Editing an antibody Fv against yeast glycine cleavage system H protein

The target is the H protein of the glycine cleavage system from Saccharomycetales, the budding yeasts. The site centres on a largely helical stretch from E121 to I132, where acidic and polar side chains sit among the hydrophobic I124, L129 and I132. Nothing here has been made or tested, so the structures and binding effects are all predictions.

Target sequence: MFSSIAKSSTILSRSSFRLFLRAQSTNALTKTQLPFAYSPTGPASIKYTTQHEWLATHSDKTTFLGITKYAADALGDATYIELPEIDTEVEAGDSISSVESVKSASEIYFPIKGTVVEVNENLIENPQLINIDPMGSGWIAKIKIDDEKDLVSKDLLELEQYENYLKNHTEE

Starting Fv: VH: QVQLQESGPGLVKPSETLSLTCTVSGGSISGRNLILTWIRQSPGKGLEWIGHILQPKYPSYNPSLKSRLTISIDTSKTQFSLKLSSVTAADTAIYYCVRLDIGSKEQIWGQGTMVTVSS VL: DIQMTQSPSSLSASVGDRVTITCQASQDVYLFLNWYQQKPGKAPKLLIYDASSLQTGVPSRFSGSGSGTDFTFTISSLQPEDIATYFCQHRFGNTRAFGGGTKVEIK

In silico complex, binder last:
Amino acid sequence: MFSSIAKSSTILSRSSFRLFLRAQSTNALTKTQLPFAYSPTGPASIKYTTQHEWLATHSDKTTFLGITKYAADALGDATYIELPEIDTEVEAGDSISSVESVKSASEIYFPIKGTVVEVNENLIENPQLINIDPMGSGWIAKIKIDDEKDLVSKDLLELEQYENYLKNHTEE
Amino acid sequence: QVQLQESGPGLVKPSETLSLTCTVSGGSISGRNLILTWIRQSPGKGLEWIGHILQPKYPSYNPSLKSRLTISIDTSKTQFSLKLSSVTAADTAIYYCVRLDIGSKEQIWGQGTMVTVSS
Amino acid sequence: DIQMTQSPSSLSASVGDRVTITCQASQDVYLFLNWYQQKPGKAPKLLIYDASSLQTGVPSRFSGSGSGTDFTFTISSLQPEDIATYFCQHRFGNTRAFGGGTKVEIK
Repeated sequence: MFSSIAKSSTILSRSSFRLFLRAQSTNALTKTQLPFAYSPTGPASIKYTTQHEWLATHSDKTTFLGITKYAADALGDATYIELPEIDTEVEAGDSISSVESVKSASEIYFPIKGTVVEVNENLIENPQLINIDPMGSGWIAKIKIDDEKDLVSKDLLELEQYENYLKNHTEE
Repeated sequence: QVQLQESGPGLVKPSETLSLTCTVSGGSISGRNLILTWIRQSPGKGLEWIGHILQPKYPSYNPSLKSRLTISIDTSKTQFSLKLSSVTAADTAIYYCVRLDIGSKEQIWGQGTMVTVSS
Repeated sequence: DIQMTQSPSSLSASVGDRVTITCQASQDVYLFLNWYQQKPGKAPKLLIYDASSLQTGVPSRFSGSGSGTDFTFTISSLQPEDIATYFCQHRFGNTRAFGGGTKVEIK
């Protein structure tokens, strides 16, 4: 609710804020830090899966992986995460990580081919970062993807498409 | 009680490789909650983190040193080591090894060893 | 890289005085900031972890506060044994960095 009032002449004054009845999306990538700030202009591609992963790919094919705010909230407070080994080759659809809470456990998938180049060590010491900032500092792994064209798939959603998916599938 | 002791040559010639070993007694270095760390302190300067190994799988190095640096573990000897190649006078420092337990927050520091880089 | 700017670089105070040291990170480090004490000739000792949590065995006159980029370390009533250099250190991300240190002396 802070100063995130949406805008333009077609949007935007405080009274216009009351008129667009839906909350701002919390599944948008945090823009002020990694992974967004990995490059000066941010990632070239931001994609989502129906398994509630997000992929932020930069122009050098470096792709950060995490889970959405929706998924982190549904999981509950994370207590443990199993991270992939560096240099692991990933096939499309592989499970590369798992995260646990007191309530549940989930596998985390990567939808395209690549190689793991880094993991977020903070998640070993503080797995709750997944809940605190899932769209930013709670990133899980950095994968160098083989081919940027794999990101052009009907199975990979833009943010608006993902939000529509959530509206239509509300008990996941 | 767990104790850490640094060992290695106190004098290293420029362009050579600095090699230090940290021996851990009274405890383990192979636990999943352990971070094994090297830190140095130049005379009259502050502390500098050199690098660490988290859960043997995840080495992380200070970007300014990364191209010259290797940290390794020998679990059979209960030791971990630092190798820093191509040293200069700027690498003269007191070198500390540290074992940190993530769960208990316990940190055990060695006493430090002075390394001088001089021809 | 995350840079830590610590101030002041030195201070002198009397026994019983309140001492305040600050540390700024160049980007958000959340609560992942530690405070260390180093007495002459000794290895550093952890006093405060994760911004405000007191390490076991550390006297309650030591405290820390802050989050994000701005952190404060306080000695509520300076004692003679508190003569030391104090360092902040972030542990956010895969790297670590120390502040430049604050030398605390007694007048």

Numbering is sequential along each chain, and binder residues are marked VH or VL. The starting Fv is the first working design, and each round is compared with the working design of the moment.

Round 1 combines VH I35L in CDR-H1 with VL G93L in CDR-L3. The isoleucine rests against target E125, and the glycine backbone hydrogen-bonds to target N122. Predicted binding is stronger, and both edits enter the working design. VL L93 keeps the backbone bond, while VH L35 only grazes E125. Elsewhere, VH R32 gains a salt bridge to target E100, VL Y30 reaches target L129, and VH S60 loses its bond to target E121. The benefit may come from this resettling, but neither edit can be credited alone.

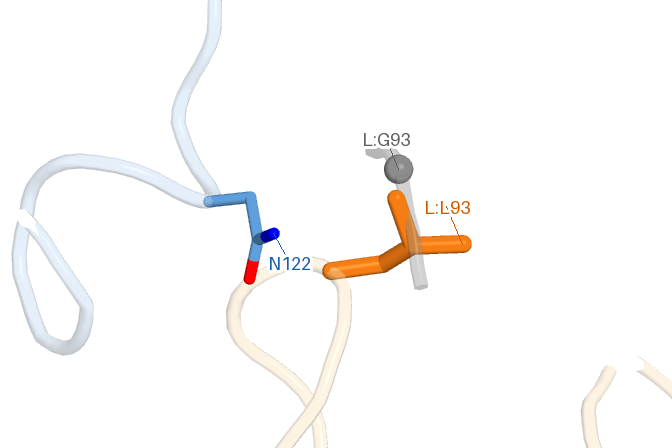
VL G93L beside target N122, with the old side chain in gray, the new one in orange and the target in blue. These views use one predicted model apiece and draw its polar contacts as dashes; the description keeps to bonds found in a majority of the models.

Round 2 tries VL F32H and VL L93F. The CDR-L1 phenylalanine lies across target N126, Q128 and L129, and the leucine holds the backbone bond to target N122. Predicted binding is far weaker, and both edits are dropped. The variant cannot be placed reliably on the target, so there are no new contacts to read. Histidine may be too polar for the surface around L129, or phenylalanine too bulky at VL 93.

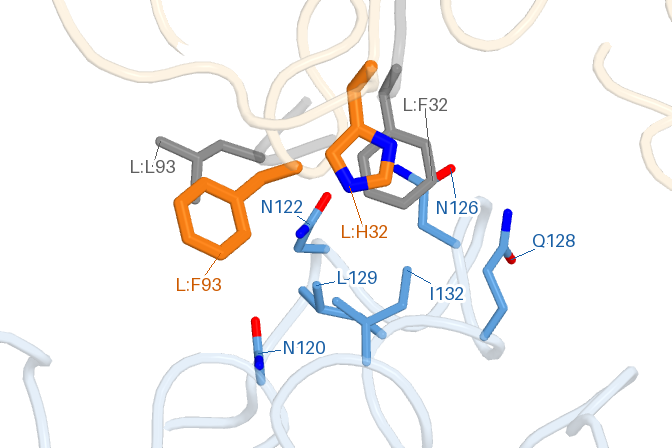
VL L93F and F32H overlaid on the earlier design's pose, with target N122, N126, Q128 and L129.

In round 3 the edits are VH Y58L and VL N94D. The CDR-H2 tyrosine hydrogen-bonds to the backbone of target P84 and covers V119, E121 and I124, while the asparagine hydrogen-bonds to target E121. The pair is predicted to impair binding and is not kept. VH L58 finds no lasting contact, VL D94 just brushes target N122, and the pose shifts, breaking the VH R32 salt bridge. Leucine probably lacks the ring's reach, and an aspartate near E121 could be repelled.

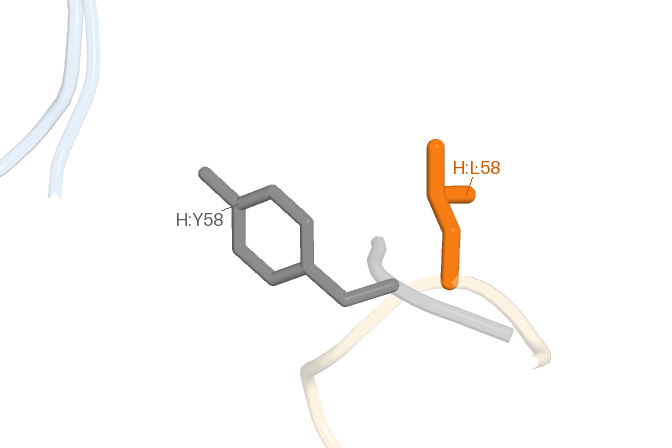
VH Y58L with the old binder overlaid on the new pose, where no target residue is near enough to draw.

Round 4 makes VL F92Q and VL N94G, replacing a ring that leans on target N122 and the amide bonded to target E121. Predicted binding is essentially unchanged, so the working design stands. VL Q92 hydrogen-bonds to N122, VL G94 hardly meets the target, and VL Y30 loses its bond to target Q33. Either gains offset losses, or neither original side chain contributes much.

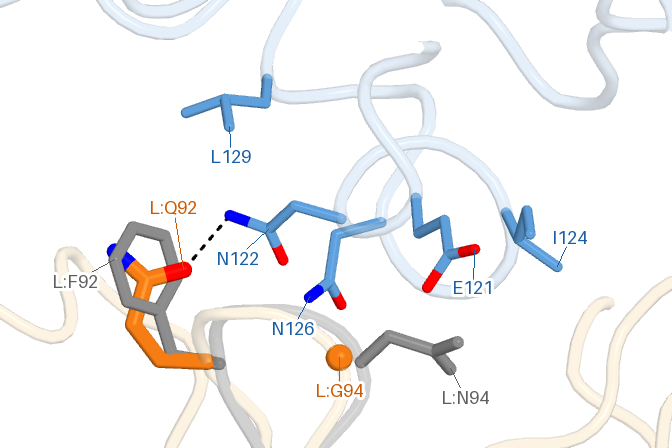
VL F92Q and N94G near target E121, N122 and N126.

Round 5 pairs VH K57R with VL F32L. The lysine sits against target E85, and the phenylalanine spans target N126, Q128 and L129. Here predicted binding is weaker, and neither edit stays. VH R57 forms salt bridges with target E82 and E85 and bonds to the L83 backbone. VL L32, however, touches only N126, and VL Y30 comes away from L129. The likelier culprit is the lost ring, since exposed salt bridges often repay little of the cost of uncovering a hydrophobic surface.

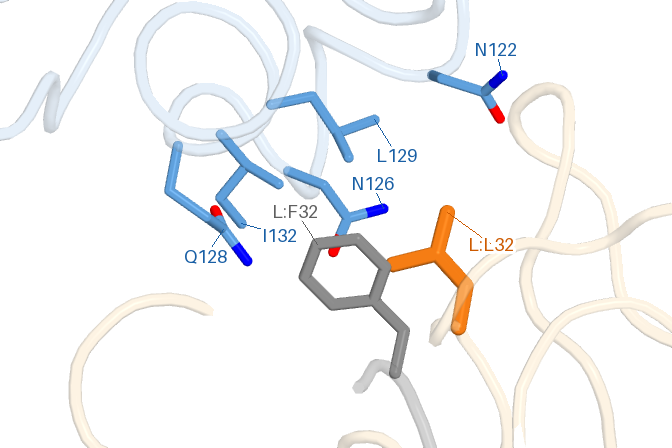
VL F32L with target N126, Q128, L129 and I132.

Round 6 brings VH Y58F and VL F92Q. The tyrosine bonds to the target P84 backbone and covers V119, E121 and I124, and the phenylalanine touches target N122. The result is no real change in predicted binding, and the edits are set aside. VH F58 lies against target L83, V119 and I124, and VL Q92 again bonds to N122. Together with round 3, this suggests that the ring at VH 58 matters more than its hydroxyl.

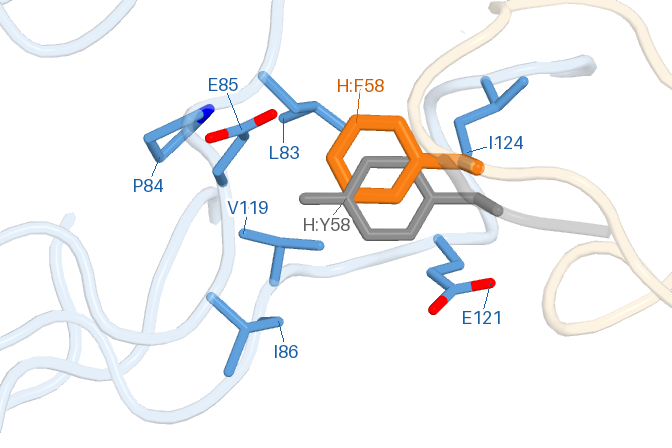
VH Y58F among target L83, P84, V119, E121 and I124.

Round 7 is VL L31I alone, at a CDR-L1 leucine that touches target I132. Predicted binding stays about level, and the leucine remains. The isoleucine makes no consistent target contact, which suggests the original contact is worth little.

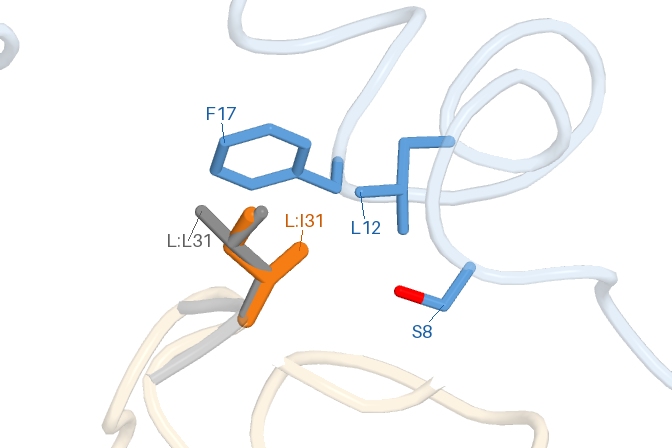
VL L31I with the old binder overlaid on the new pose, showing target S8, L12 and F17.

Round 8 tests VH P56S with VL N94G. The CDR-H2 proline has no regular contact with the target, and the asparagine bonds to target E121. Predicted binding hardly moves, and neither edit is adopted. VH S56 also stays off the target, and the VL G94 backbone bonds to target N122. VH L54 gains contact with target E125, while VH K57 leaves target E85. Again the asparagine looks dispensable.

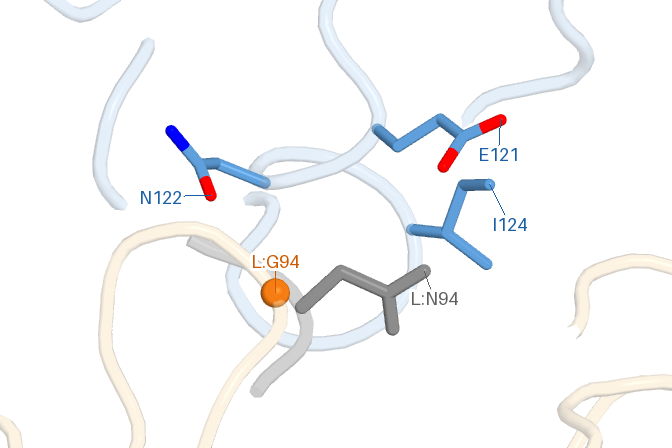
VL N94G beside target E121, N122 and I124.

Round 9 changes one CDR-L3 residue, VL R91H. The arginine forms a salt bridge with target E125 and bonds to N126 through both side chain and backbone. The edit is predicted to improve binding and joins the working design. Histidine hydrogen-bonds to E125 in place of the salt bridge and keeps the bonds to N126. A compact ring plausibly serves the same partners with less flexibility to lose, and VL R96 is still there to pair with E125's charge.

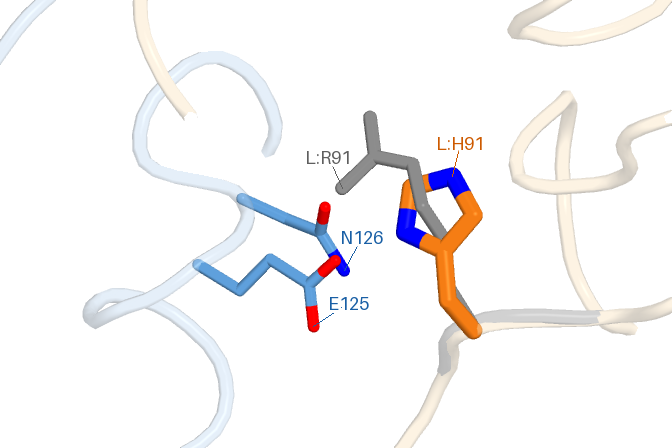
VL R91H with target E125 and N126, the old binder overlaid on the new pose.

Round 10 applies VH I102W in CDR-H3 and VL R96G in CDR-L3. Both old residues meet target E125, the isoleucine by packing and the arginine through a salt bridge. Predicted binding weakens, and the pair is discarded. The tryptophan spreads over target T79, Y80, I124, E125 and P127, while the glycine makes no dependable contact. E125 is probably left enclosed without a countercharge, though crowding by the tryptophan could also contribute.

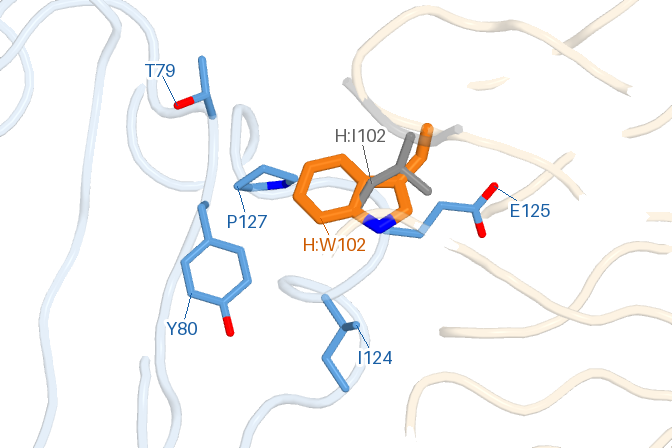
VH I102W against target T79, Y80, I124, E125 and P127.

Round 11 introduces VH L54E and VL L31R, where the leucines touch target I124 and I132 respectively. These edits are predicted to impair binding, so both leucines stay. The new side chains reach the same isoleucines, but VL Y30 loses its bond to target D133. Charged groups are likely poor partners for these hydrophobic residues, and the glutamate also adds negative charge near an acidic surface.

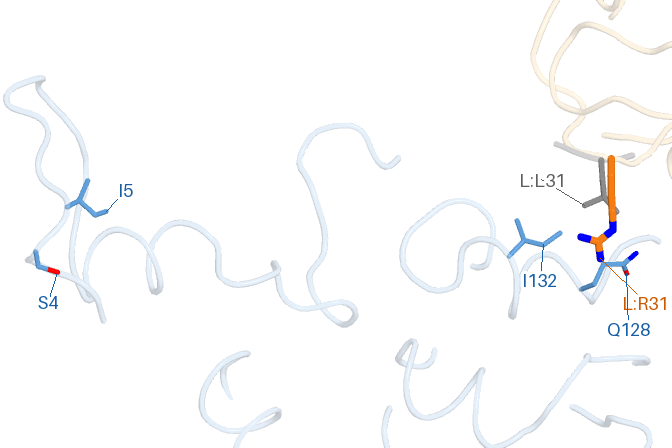
VL L31R with target S4, I5, Q128 and I132.

Round 12 consists of VL D50A and VL F92Y. The CDR-L2 aspartate skims target Q128, and the phenylalanine leans on target N122. Predicted binding is much the same, and the working design is unchanged. The alanine stays clear of the target, and the tyrosine only lightly meets N122, N126, L129 and S137. Both positions seem peripheral in this design.

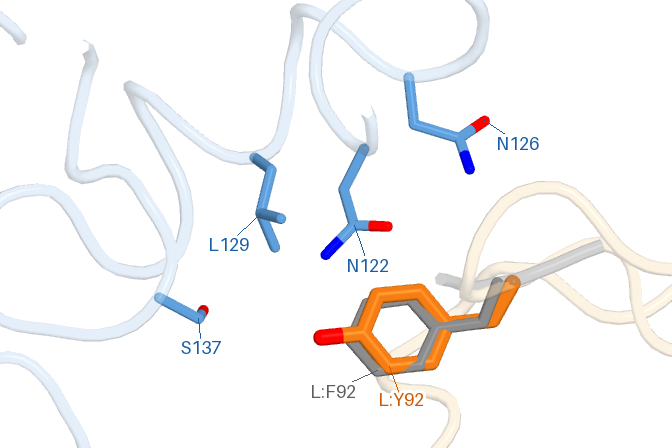
VL F92Y near target N122, N126, L129 and S137.

Round 13 returns to VL L31I, now with VL H91 present and the leucine still touching target I132. Predicted binding shows no clear difference, and the edit is not taken up. This time the isoleucine keeps the I132 contact, as might be expected of so similar a side chain.

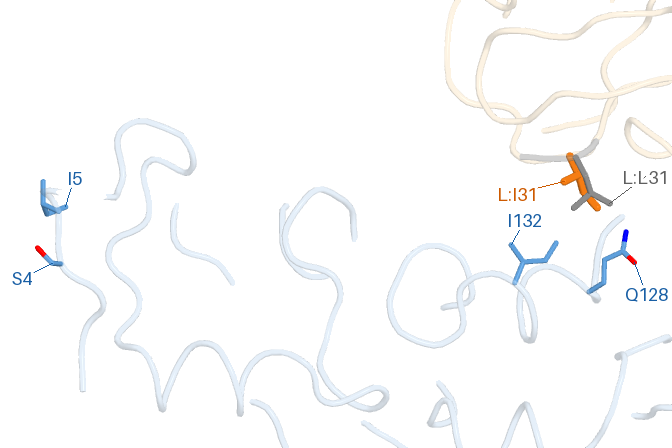
VL L31I beside target S4, I5, Q128 and I132.

Round 14 joins VH P56S to VL L31I, replacing the proline that sits off the target and the leucine on target I132. Predicted binding is stronger, and both are carried forward. VL I31 holds I132, and VH S56 still has no stable contact. VH L54 gains target E125 and VL D50 bonds to target Q128, while VL N94 lets go of target E121. The comparison with round 13 points to the serine, perhaps by letting CDR-H2 relax. It brought no gain alongside VL N94G in round 8, though, so any benefit seems to depend on context.

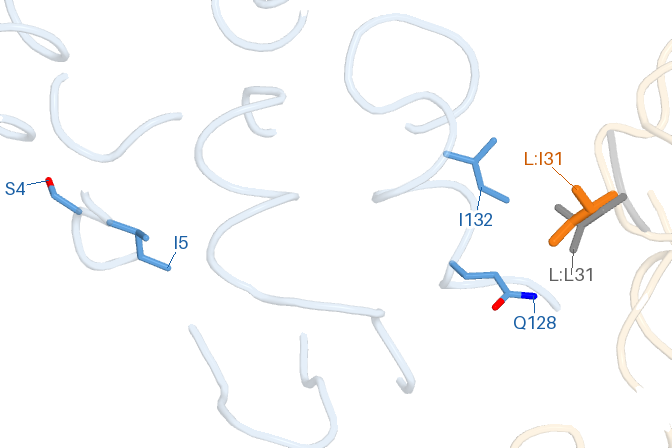
VL L31I as made in round 14, with target S4, I5, Q128 and I132.

Round 15 makes VH L54R and VL I31R. The leucine touches target I124 and E125, and the isoleucine touches target I132. Predicted binding is much weaker, and both edits are rejected. The arginines still reach I124 and I132, but VH R54 loses E125 without forming a salt bridge, and VH Q55 leaves I124. As in round 11, charge beside hydrophobic residues is the likely problem. Both rounds put arginine at VL 31, so the two positions cannot be judged separately.

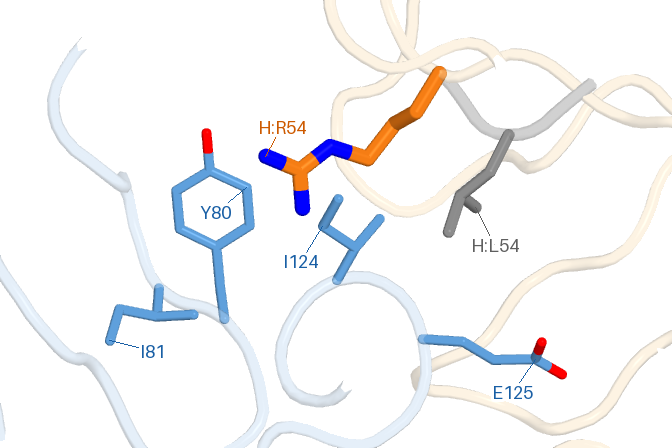
VH L54R with target Y80, I81, I124 and E125.

The best design overall comes from round 14 and carries VH I35L and P56S with VL L31I, R91H and G93L. Its modelled interface is confident, and its predicted binding is far stronger than that of the starting Fv.

Final Fv: VH: QVQLQESGPGLVKPSETLSLTCTVSGGSISGRNLLLTWIRQSPGKGLEWIGHILQSKYPSYNPSLKSRLTISIDTSKTQFSLKLSSVTAADTAIYYCVRLDIGSKEQIWGQGTMVTVSS VL: DIQMTQSPSSLSASVGDRVTITCQASQDVYIFLNWYQQKPGKAPKLLIYDASSLQTGVPSRFSGSGSGTDFTFTISSLQPEDIATYFCQHHFLNTRAFGGGTKVEIK

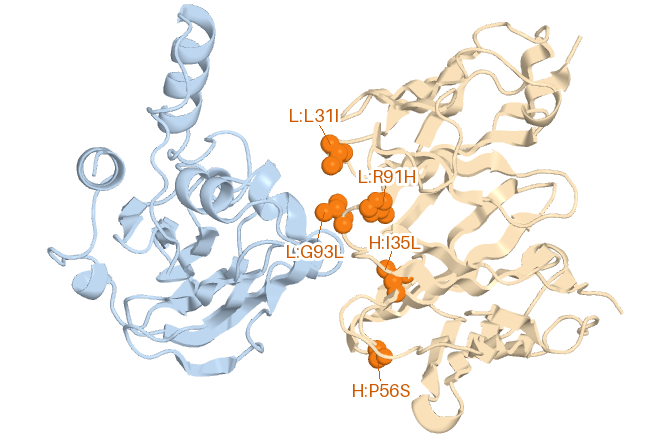
The final complex, with the target in pale blue, the binder in pale orange and the changed side chains as orange spheres.

The predictions favor a binder built around target E125 and N126, with histidine at VL 91 for hydrogen bonds, arginine at VL 96 for charge, and aliphatic VH L35 and I102 alongside. Target I124 appears to want a nonpolar VH 54 and an aromatic ring at VH 58. The surface around target L129 and I132 suits aromatic VL Y30 and F32 and an aliphatic VL 31, with the tyrosine also bonding to target Q33, D133 and S137. At the edge, VH R32 and K57 pair with target E100 and E85, while VL 92 and 94 tolerate some variety.

On evidence that comes from paired edits, the predictions argue against charges at VH 54 and VL 31, an acid at VL 94, loss of the rings at VL 32 and VH 58, and removal of VL R96. Added contacts elsewhere did not make up for such changes.